The binder covers a largely hydrophobic patch on a PIN domain-containing protein from Alphaproteobacteria. The patch brings together the start of the chain, strand and loop residues, and parts of two helices, with acidic side chains at its edges.

Target sequence: MPCVLDASAVLCLLFSEKGADMVEARLGDASISVVNYTEVLSKLVDRGLDAEEAIRDLSDLDITVLPVGQEVAEEAARLRGLSKEAGLSLGDRFCLALARGLGVPAVTTDRAWKDIAKSAGIKVELVR

The binder is a 112-residue nanobody, numbered sequentially along its chain rather than by an antibody scheme.

Starting sequence: EVQLVESGGGLVQAGGSLRLSCVASGITRPLEVVAWYRQPPGNERDWVATILFDGTNYADSVKGRFTVSRDNAKNTLYLQMNSLEPEDTATYYCWDFFLDIWGQGTLVTVSS

Predicted starting complex, target first:
């Protein structure tokens, strides 16, 4: 079953954190928004990789990177009221909006997403 | 000009079947990320089914009854709807994710 990954889920896998095996099990059908993809690359650079190393490491994961269009951007804006109280970033809202637009679950390590999923009609899979 | 045109809607009795088509014109790539939505009369647009590359997913209300498929040689997305119920009455729309465009819709009416 297809899904979209939050940056936290991909980082969980890359750093072998608790829940990494759950993320690995989803990779065969996983996509990530270009916004969250950039977030992951940035975190790898913060950890000492140069950008080309980060790009190579992420490309080895066989995760499909999807662009974001105006429809998804507008959905991300619609989610601001619900997600502001939970402290979710703009990147988090793009992930959720992509999941809602495609009718697929969002995969994350952040428990705060479960409350928003209930309110917004988005299925969330918590991998931690 | 790129556009999506839905067809195949109509009046059908409960328990019947319909096949909807969505023809994409002006596209030079395969239909890789596409979805069906529906808008019941007086209600908001609801997600129905998605093709995401090699995967498919369905709303719980249509699983086992509806099948989404595509023919990339014809740039056409299909929705096979079986065992139709009055609650399936809606205008059905297709959406192409990469182009971020919608069709104009085709009306399906299911009588009891």
């Amino acid at each position: 079953m297809p899904c979209v990954l939050d940056a936290s889920a991909v980082l969980c896998l890359l750093f072998s954190e608790k829940g990494a095996d759950m993320v690995e099990a989803r990779l065969g059908d996983a996509s990530i928004s270009v916004v969250n993809y950039t977030e992951v690359l940035s975190k790898l650079v913060d950890r000492g990789l140069d950008a080309e190393e980060a790009i190579r490491d992420l490309s080895d994961l066989d995760i499909t990177v999807l662009p974001v269009g105006q429809e998804v951007a507008e959905e991300a804006a619609r989610l601001r009221g619900l997600s502001k109280e939970a402290g979710l970033s703009l990147g988090d809202r793009f992930c959720l909006a992509l999941a809602r637009g495609l009718g697929v679950p969002a995969v994350t390590t952040d428990r705060a997403w479960k409350d928003i999923a209930k309110s917004a009609g988005i299925k969330v899979e918590l991998v931690r | 000009e790129v556009q999506l045109v839905e067809s195949g809607g109509g009046l059908v009795q409960a328990g019947g079947s319909l096949r909807l088509s969505c023809v994409a014109s002006g596209i030079t790539r395969p239909l890789e990320v596409v979805a069906w939505y529906r808008q019941p009369p007086g209600n908001e647009r609801d997600w129905v089914a998605t093709i995401l590359f090699d995967g498919t997913n369905y709303a719980d209300s249509v699983k086992g009854r509806f099948t989404v498929s595509r023919d990339n040689a014809k740039n056409t997305l299909y929705l096979q709807m079986n065992s139709l119920e009055p609650e399936d009455t809606a205008t059905y729309y297709c959406w192409d994710f990469f182009l971020d465009i919608w069709g104009q819709g085709t009306l399906v009416t299911v009588s009891s």

All structures and effects on binding here are computed, not measured. Each variant makes one or two swaps in the baseline, the best design so far.

## Variant 1: Thr50Ile

The binder's Thr50, in CDR2, rests against the target's Leu102 and hydrogen-bonds to its backbone. What happens with isoleucine here?

Prediction: The effect is strongly negative, and no reliable binding arrangement emerges. Isoleucine has no hydroxyl, so the missing hydrogen bond is a likely cause, perhaps along with the extra bulk.

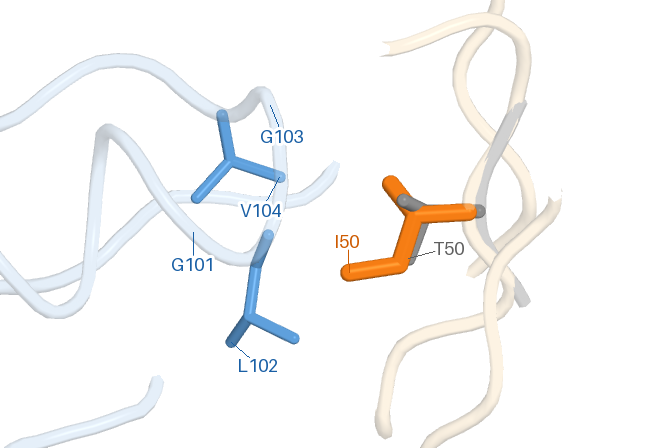
Thr50Ile near target residues Gly101 to Val104, with the old side chain gray, the new one orange and the target's residues blue. The close-ups each come from a single predicted structure, whose polar contacts are dashed; the description keeps to bonds found in a majority of the models.

## Variant 2: Gly55Lys

Gly55, in CDR2, only grazes the target's Pro2. How does a long, positive side chain fare?

Prediction: This variant scores above the baseline and replaces it. Lys55 lies against Pro2, hydrogen-bonds to the target's Gly28 backbone and forms a salt bridge with Asp29. These gains probably outweigh a lost contact between the binder's Leu52 and the target's Leu102.

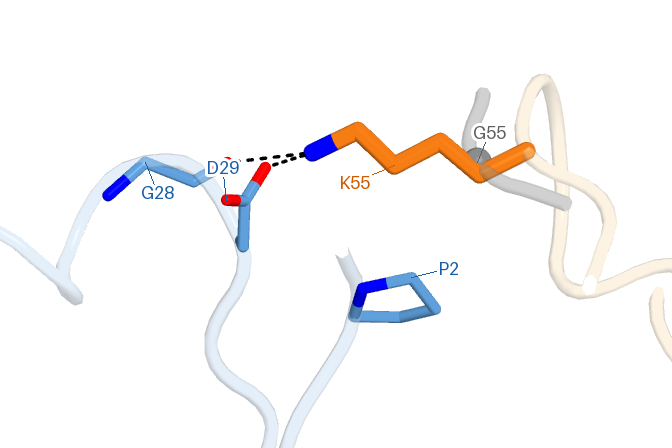
Gly55Lys beside the target's Pro2, Gly28 and Asp29.

## Variant 3: Lys55Tyr and Trp95Arg

Lys55 engages the target's Pro2, Gly28 and Asp29, while Trp95 in CDR3 lies against Glu71 and Gly101. What follows if the first becomes aromatic and the second positive?

Prediction: The pair is predicted to be harmful. Tyr55 keeps only Pro2, and Arg95 brushes the target's Val72 without pairing with Glu71. Other contacts shift, and the binder's Asp60 loses a salt bridge to the target's Lys123. Either swap could be responsible.

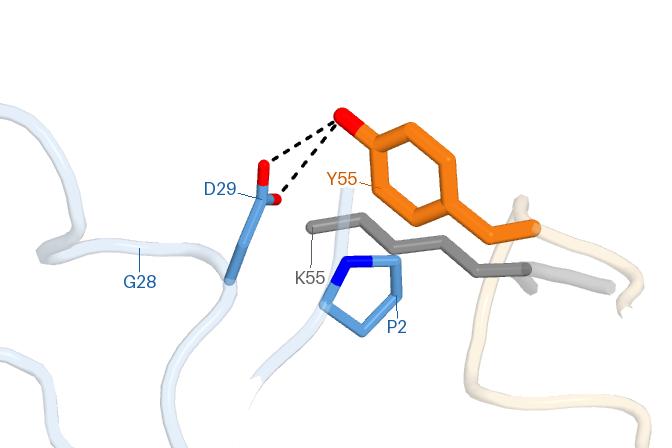
Lys55Tyr with the target's Pro2, Gly28 and Asp29.

## Variant 4: Leu52Ile

Leu52, in CDR2, touches the target's Pro2. What does its isomer do in the same place?

Prediction: The variant scores far below the baseline, with no dependable placement on the target. Isoleucine branches nearer the backbone, which may not suit this particular baseline, but the contacts do not explain so large a drop.

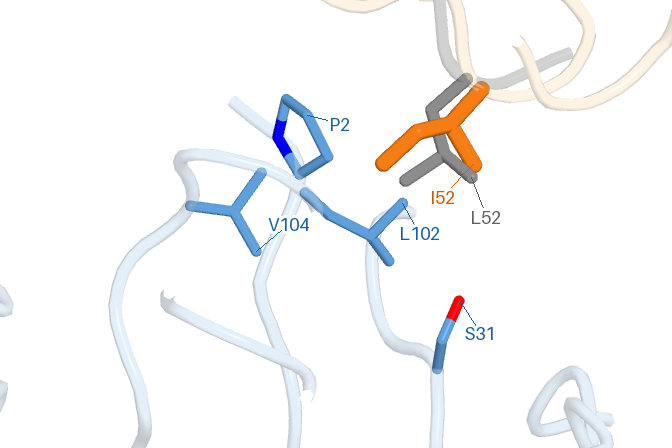
Leu52Ile among the target's Pro2, Ser31, Leu102 and Val104.

## Variant 5: Leu52Phe and Phe98Ile

Leu52 meets the target's Pro2, and Phe98 in CDR3 meets Pro67. What if one gains a ring and the other gives one up?

Prediction: The effect is sharply negative, and the binder's position becomes uncertain. Both sites stay hydrophobic, so shape probably matters at one or both.

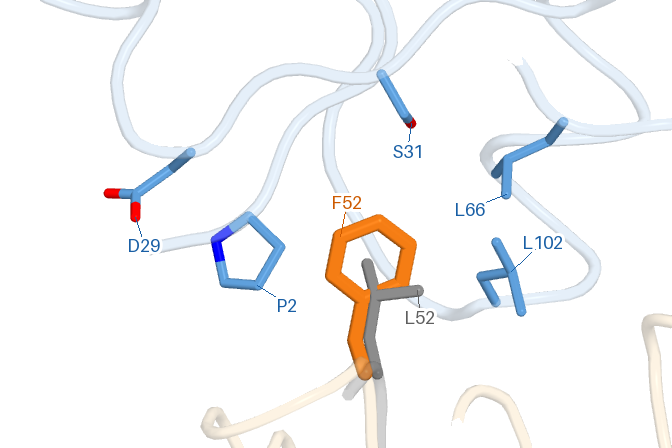
Leu52Phe with the target's Pro2, Ser31, Leu66 and Leu102.

## Variant 6: Lys55Met and Asn57His

Lys55 has its salt bridge to the target's Asp29, and Asn57 in CDR2 hydrogen-bonds to the backbone of Gly103. How do methionine and histidine compare?

Prediction: Together they score below the baseline. His57 keeps the hydrogen bond and adds the target's Pro2 and Val104. Met55 touches Pro2 and Asp29 but makes neither of lysine's polar bonds, a plausible though unisolated cause. The binder's Phe97 also parts from the target's Leu102.

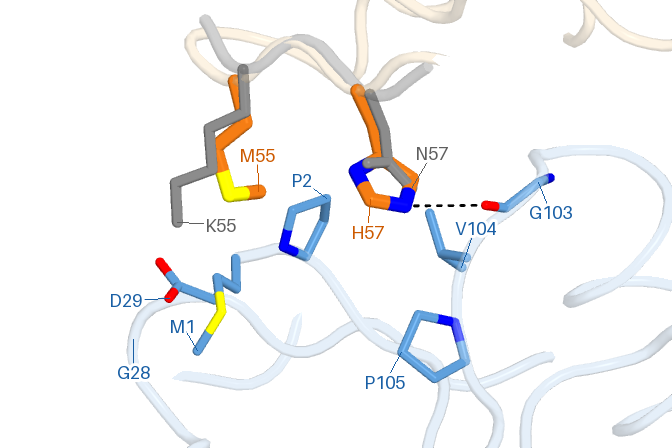
Asn57His and Lys55Met near the target's Pro2, Gly28, Asp29, Gly103 and Val104.

## Variant 7: Trp95Val

Trp95 spans the target's Glu71 and Gly101. What does a small hydrophobic residue do there?

Prediction: The swap is predicted to be very harmful, leaving no trustworthy complex. Valine is probably too short to cover the surface that the indole ring reaches.

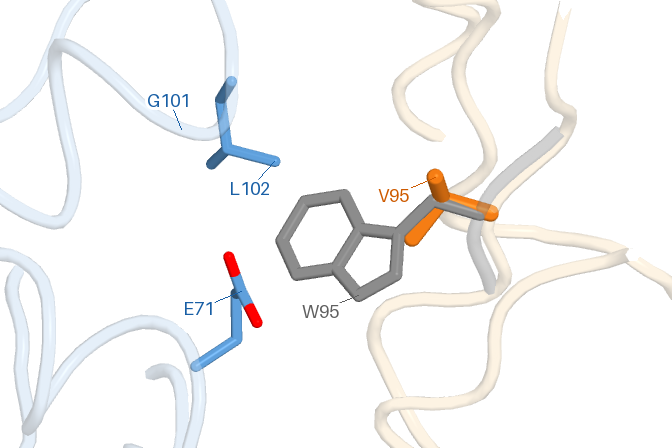
Trp95Val with the target's Glu71, Gly101 and Leu102.

## Variant 8: Asn57Ile

Asn57 holds a hydrogen bond to the target's Gly103 backbone. What comes of a side chain that cannot make one?

Prediction: The effect is strongly positive, and this becomes the baseline. Ile57 nestles against the target's Pro2 and Val104, and covering these nonpolar residues appears to be worth more than the bond. The binder's Asp100 also no longer sits close to the like charge of the target's Glu71.

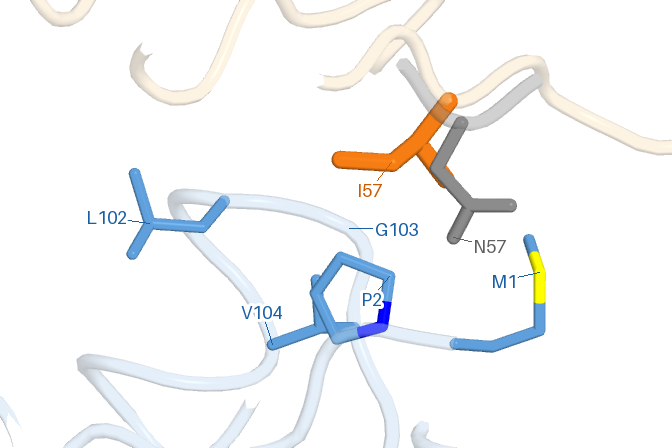
Asn57Ile beside the target's Pro2, Gly103 and Val104.

## Variant 9: Arg29Ser and Phe97Leu

The binder's Arg29, in CDR1, has no lasting contact with the target. Phe97, in CDR3, touches the target's Leu66, Pro67, Leu98 and Leu102. What happens when both shrink?

Prediction: The pair is predicted to be helpful, and both swaps are carried forward. Ser29 also makes no lasting contact, Leu97 keeps all its partners except Leu102, and Trp95 gains the target's Val72. Leucine may let CDR3 settle more snugly, but neither swap can be credited alone.

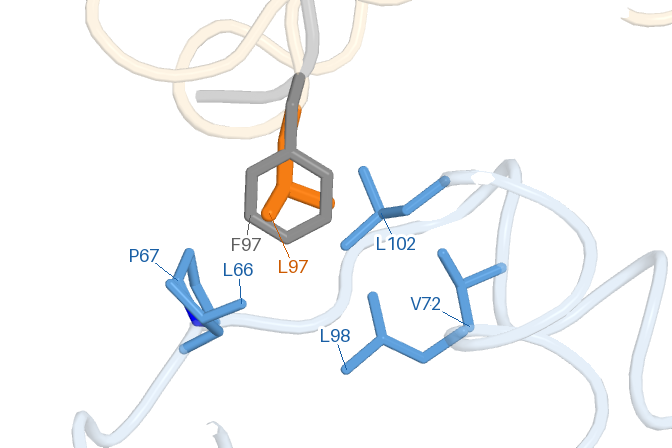
Phe97Leu among the target's Leu66, Pro67, Val72, Leu98 and Leu102.

## Variant 10: Glu32Asp and Ile57Asn

Glu32, in CDR1, makes no consistent target contact, while Ile57 covers the target's Pro2 and Val104. What results from shortening the acid and restoring asparagine?

Prediction: This variant scores below the baseline. Asp32 still has no regular partner. Asn57 regains the bond to Gly103 but gives up both nonpolar contacts, and Trp95 loses the target's Gly101. Variant 8 points to position 57 as the likelier cause.

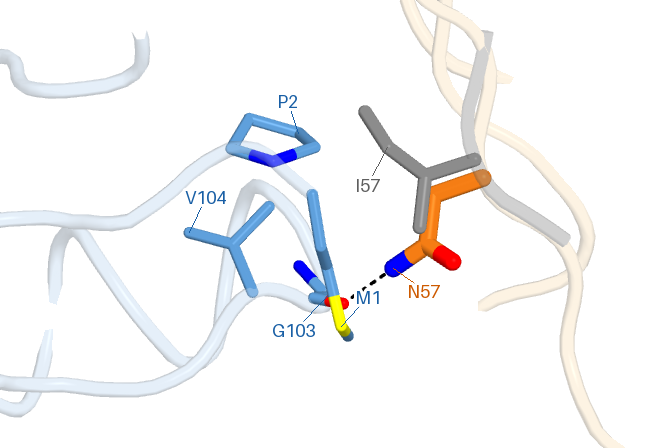
Ile57Asn with the target's Pro2, Gly103 and Val104.

## Variant 11: Leu52Ile

Leu52 still touches the target's Pro2, but the baseline now carries Ser29, Ile57 and Leu97. What does isoleucine do in this setting?

Prediction: The swap is predicted to be harmless, scoring about level with the baseline, which keeps its leucine. Ile52 holds Pro2, the binder's Val33 gains the target's Leu102, and Ile57 reaches Met1. The contrast with variant 4 suggests that a better-anchored interface can absorb a small change of shape.

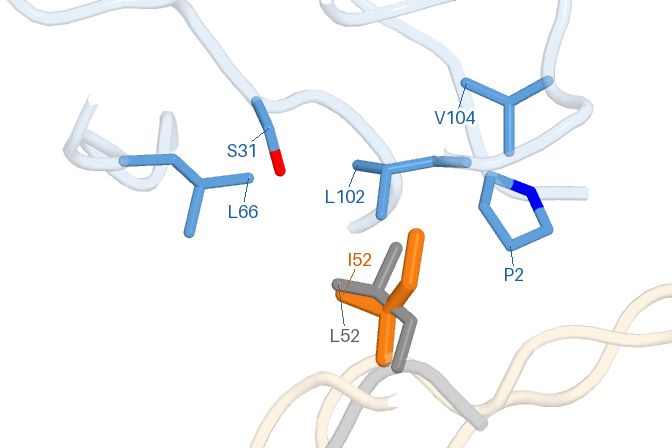
Leu52Ile near the target's Pro2, Ser31, Leu66, Leu102 and Val104.

## Variant 12: Trp95Phe and Asp100Gly

Trp95 covers the target's Glu71, Val72 and Gly101. Asp100, in CDR3, touches Gly69 and hydrogen-bonds to the backbone of Gln70 and Glu71. How does the binder fare with both trimmed?

Prediction: The variant scores far below the baseline. Phe95 retains only Glu71, which Gly100 merely skims. Lost packing and lost hydrogen bonds probably both contribute.

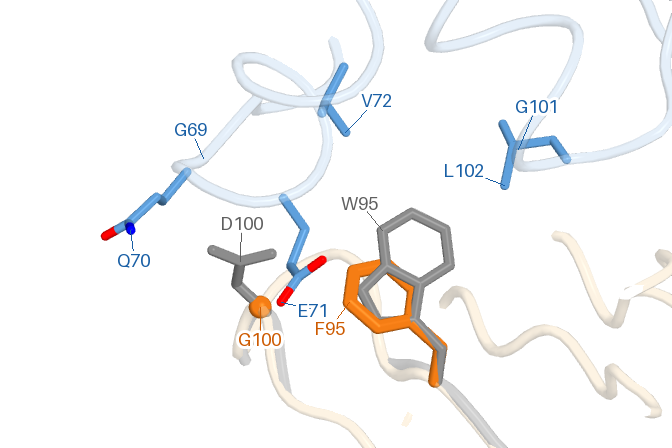
Trp95Phe and Asp100Gly with the target's Gly69 to Val72 and Gly101.

## Variant 13: Leu52Gly

Leu52 leans on the target's Pro2. What if the side chain goes altogether?

Prediction: The effect is strongly negative, with no convincing docked structure. Glycine probably leaves a gap beside Pro2 and may loosen CDR2.

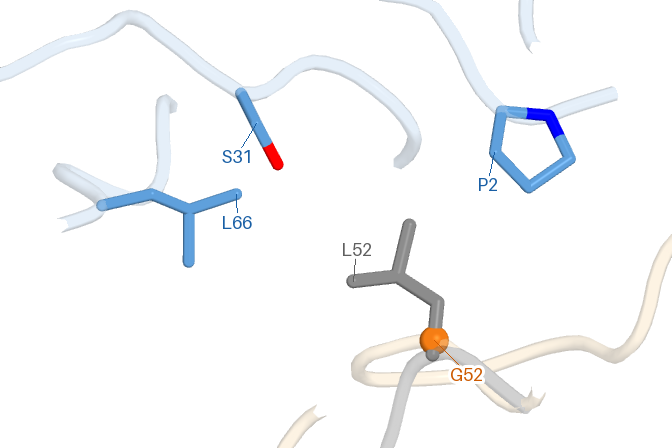
Leu52Gly beside the target's Pro2, Ser31 and Leu66.

## Variant 14: Phe53Tyr and Trp95Arg

Phe53, in CDR2, lies against the target's Thr64 and Leu66, and Trp95 against Glu71, Val72 and Gly101. What do an added hydroxyl and a positive charge bring?

Prediction: The combination is predicted to be very harmful, and the binder finds no clear placement. Losing tryptophan is a reasonable suspect after variant 7, but the tyrosine's share is unknown.

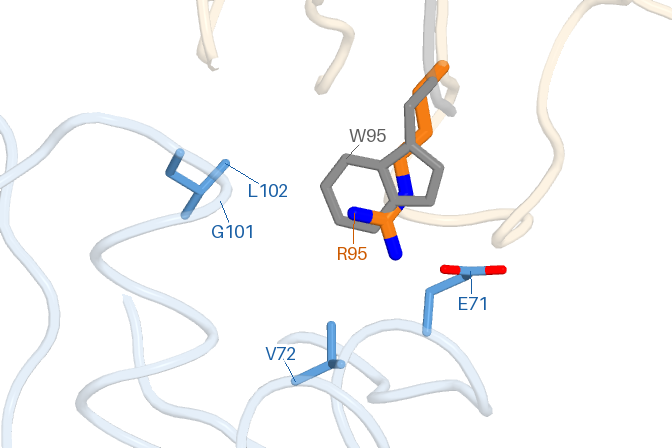
Trp95Arg with the target's Glu71, Val72, Gly101 and Leu102.

## Variant 15: Leu97Asp and Phe98Leu

Leu97 and Phe98 both touch the target's Leu66 and Pro67, and Leu97 also reaches Leu98. What happens with an acid at the first and leucine at the second?

Prediction: The pair scores far below the baseline and yields no reliable complex. Burying a charge among nonpolar residues is probably costly, though the missing ring may matter too.

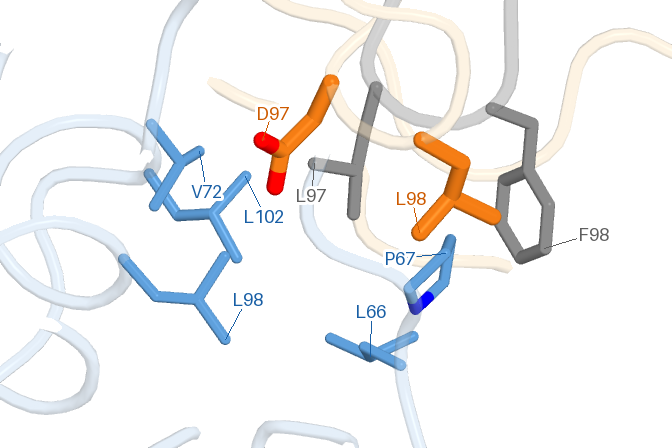
Leu97Asp and Phe98Leu near the target's Leu66, Pro67 and Leu98.

## Variant 16: Asp100Ser

Asp100 touches the target's Gly69 and bonds to the backbone of Gln70 and Glu71. How does a neutral hydroxyl compare?

Prediction: The effect is negative. Ser100 keeps both bonds but loses Gly69, while Trp95 loses Glu71 and Leu97 loses Pro67. These backbone groups lie at the start of a helix, where a negative charge is generally favorable, which may explain aspartate's advantage.

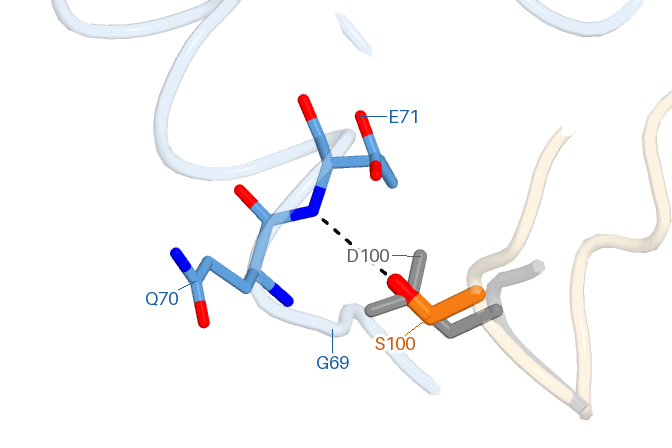
Asp100Ser with the target's Gly69, Gln70 and Glu71.

## The resulting design

The best design is variant 9, carrying Arg29Ser, Gly55Lys, Asn57Ile and Phe97Leu. It scores far above the starting nanobody, and its interface is predicted with confidence.

Final sequence: EVQLVESGGGLVQAGGSLRLSCVASGITSPLEVVAWYRQPPGNERDWVATILFDKTIYADSVKGRFTVSRDNAKNTLYLQMNSLEPEDTATYYCWDLFLDIWGQGTLVTVSS

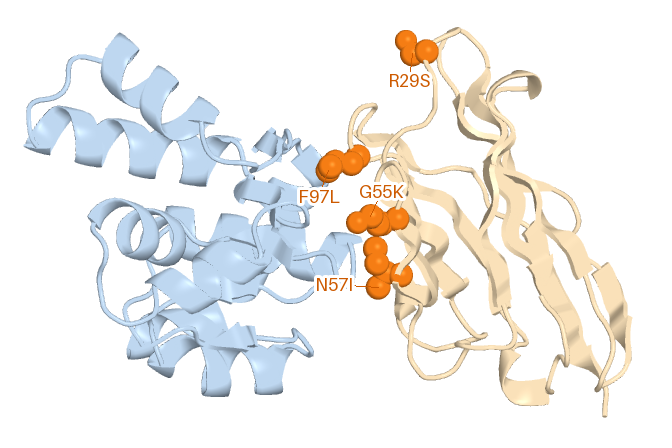
The whole final complex, with the target pale blue, the binder pale orange and side chains that differ from the start as orange spheres.

## What this target wants

The predictions favor nonpolar cover around the target's Pro2 and Val104, with isoleucine at binder position 57 and leucine at 52, where isoleucine is tolerated only in the later baseline. Leu97, Phe98 and Phe53 cover the patch around the target's Leu66, although their individual contributions are not isolated. Position 95 appears to need tryptophan's broad ring, since every variant replacing it scores lower.

Polar groups are favored where they have specific partners: Thr50 at the target's Leu102 backbone, Lys55 at Asp29, and Asp100 at the backbone of Gln70 and Glu71. The framework residues Tyr37, Trp47 and Trp102 also touch the target but remain untested.

The predictions argue against removing those polar groups, emptying position 52, shrinking position 95 or, less certainly, placing a charge at 97. They also caution against keeping every hydrogen bond, since at position 57 a nonpolar side chain is expected to bind better.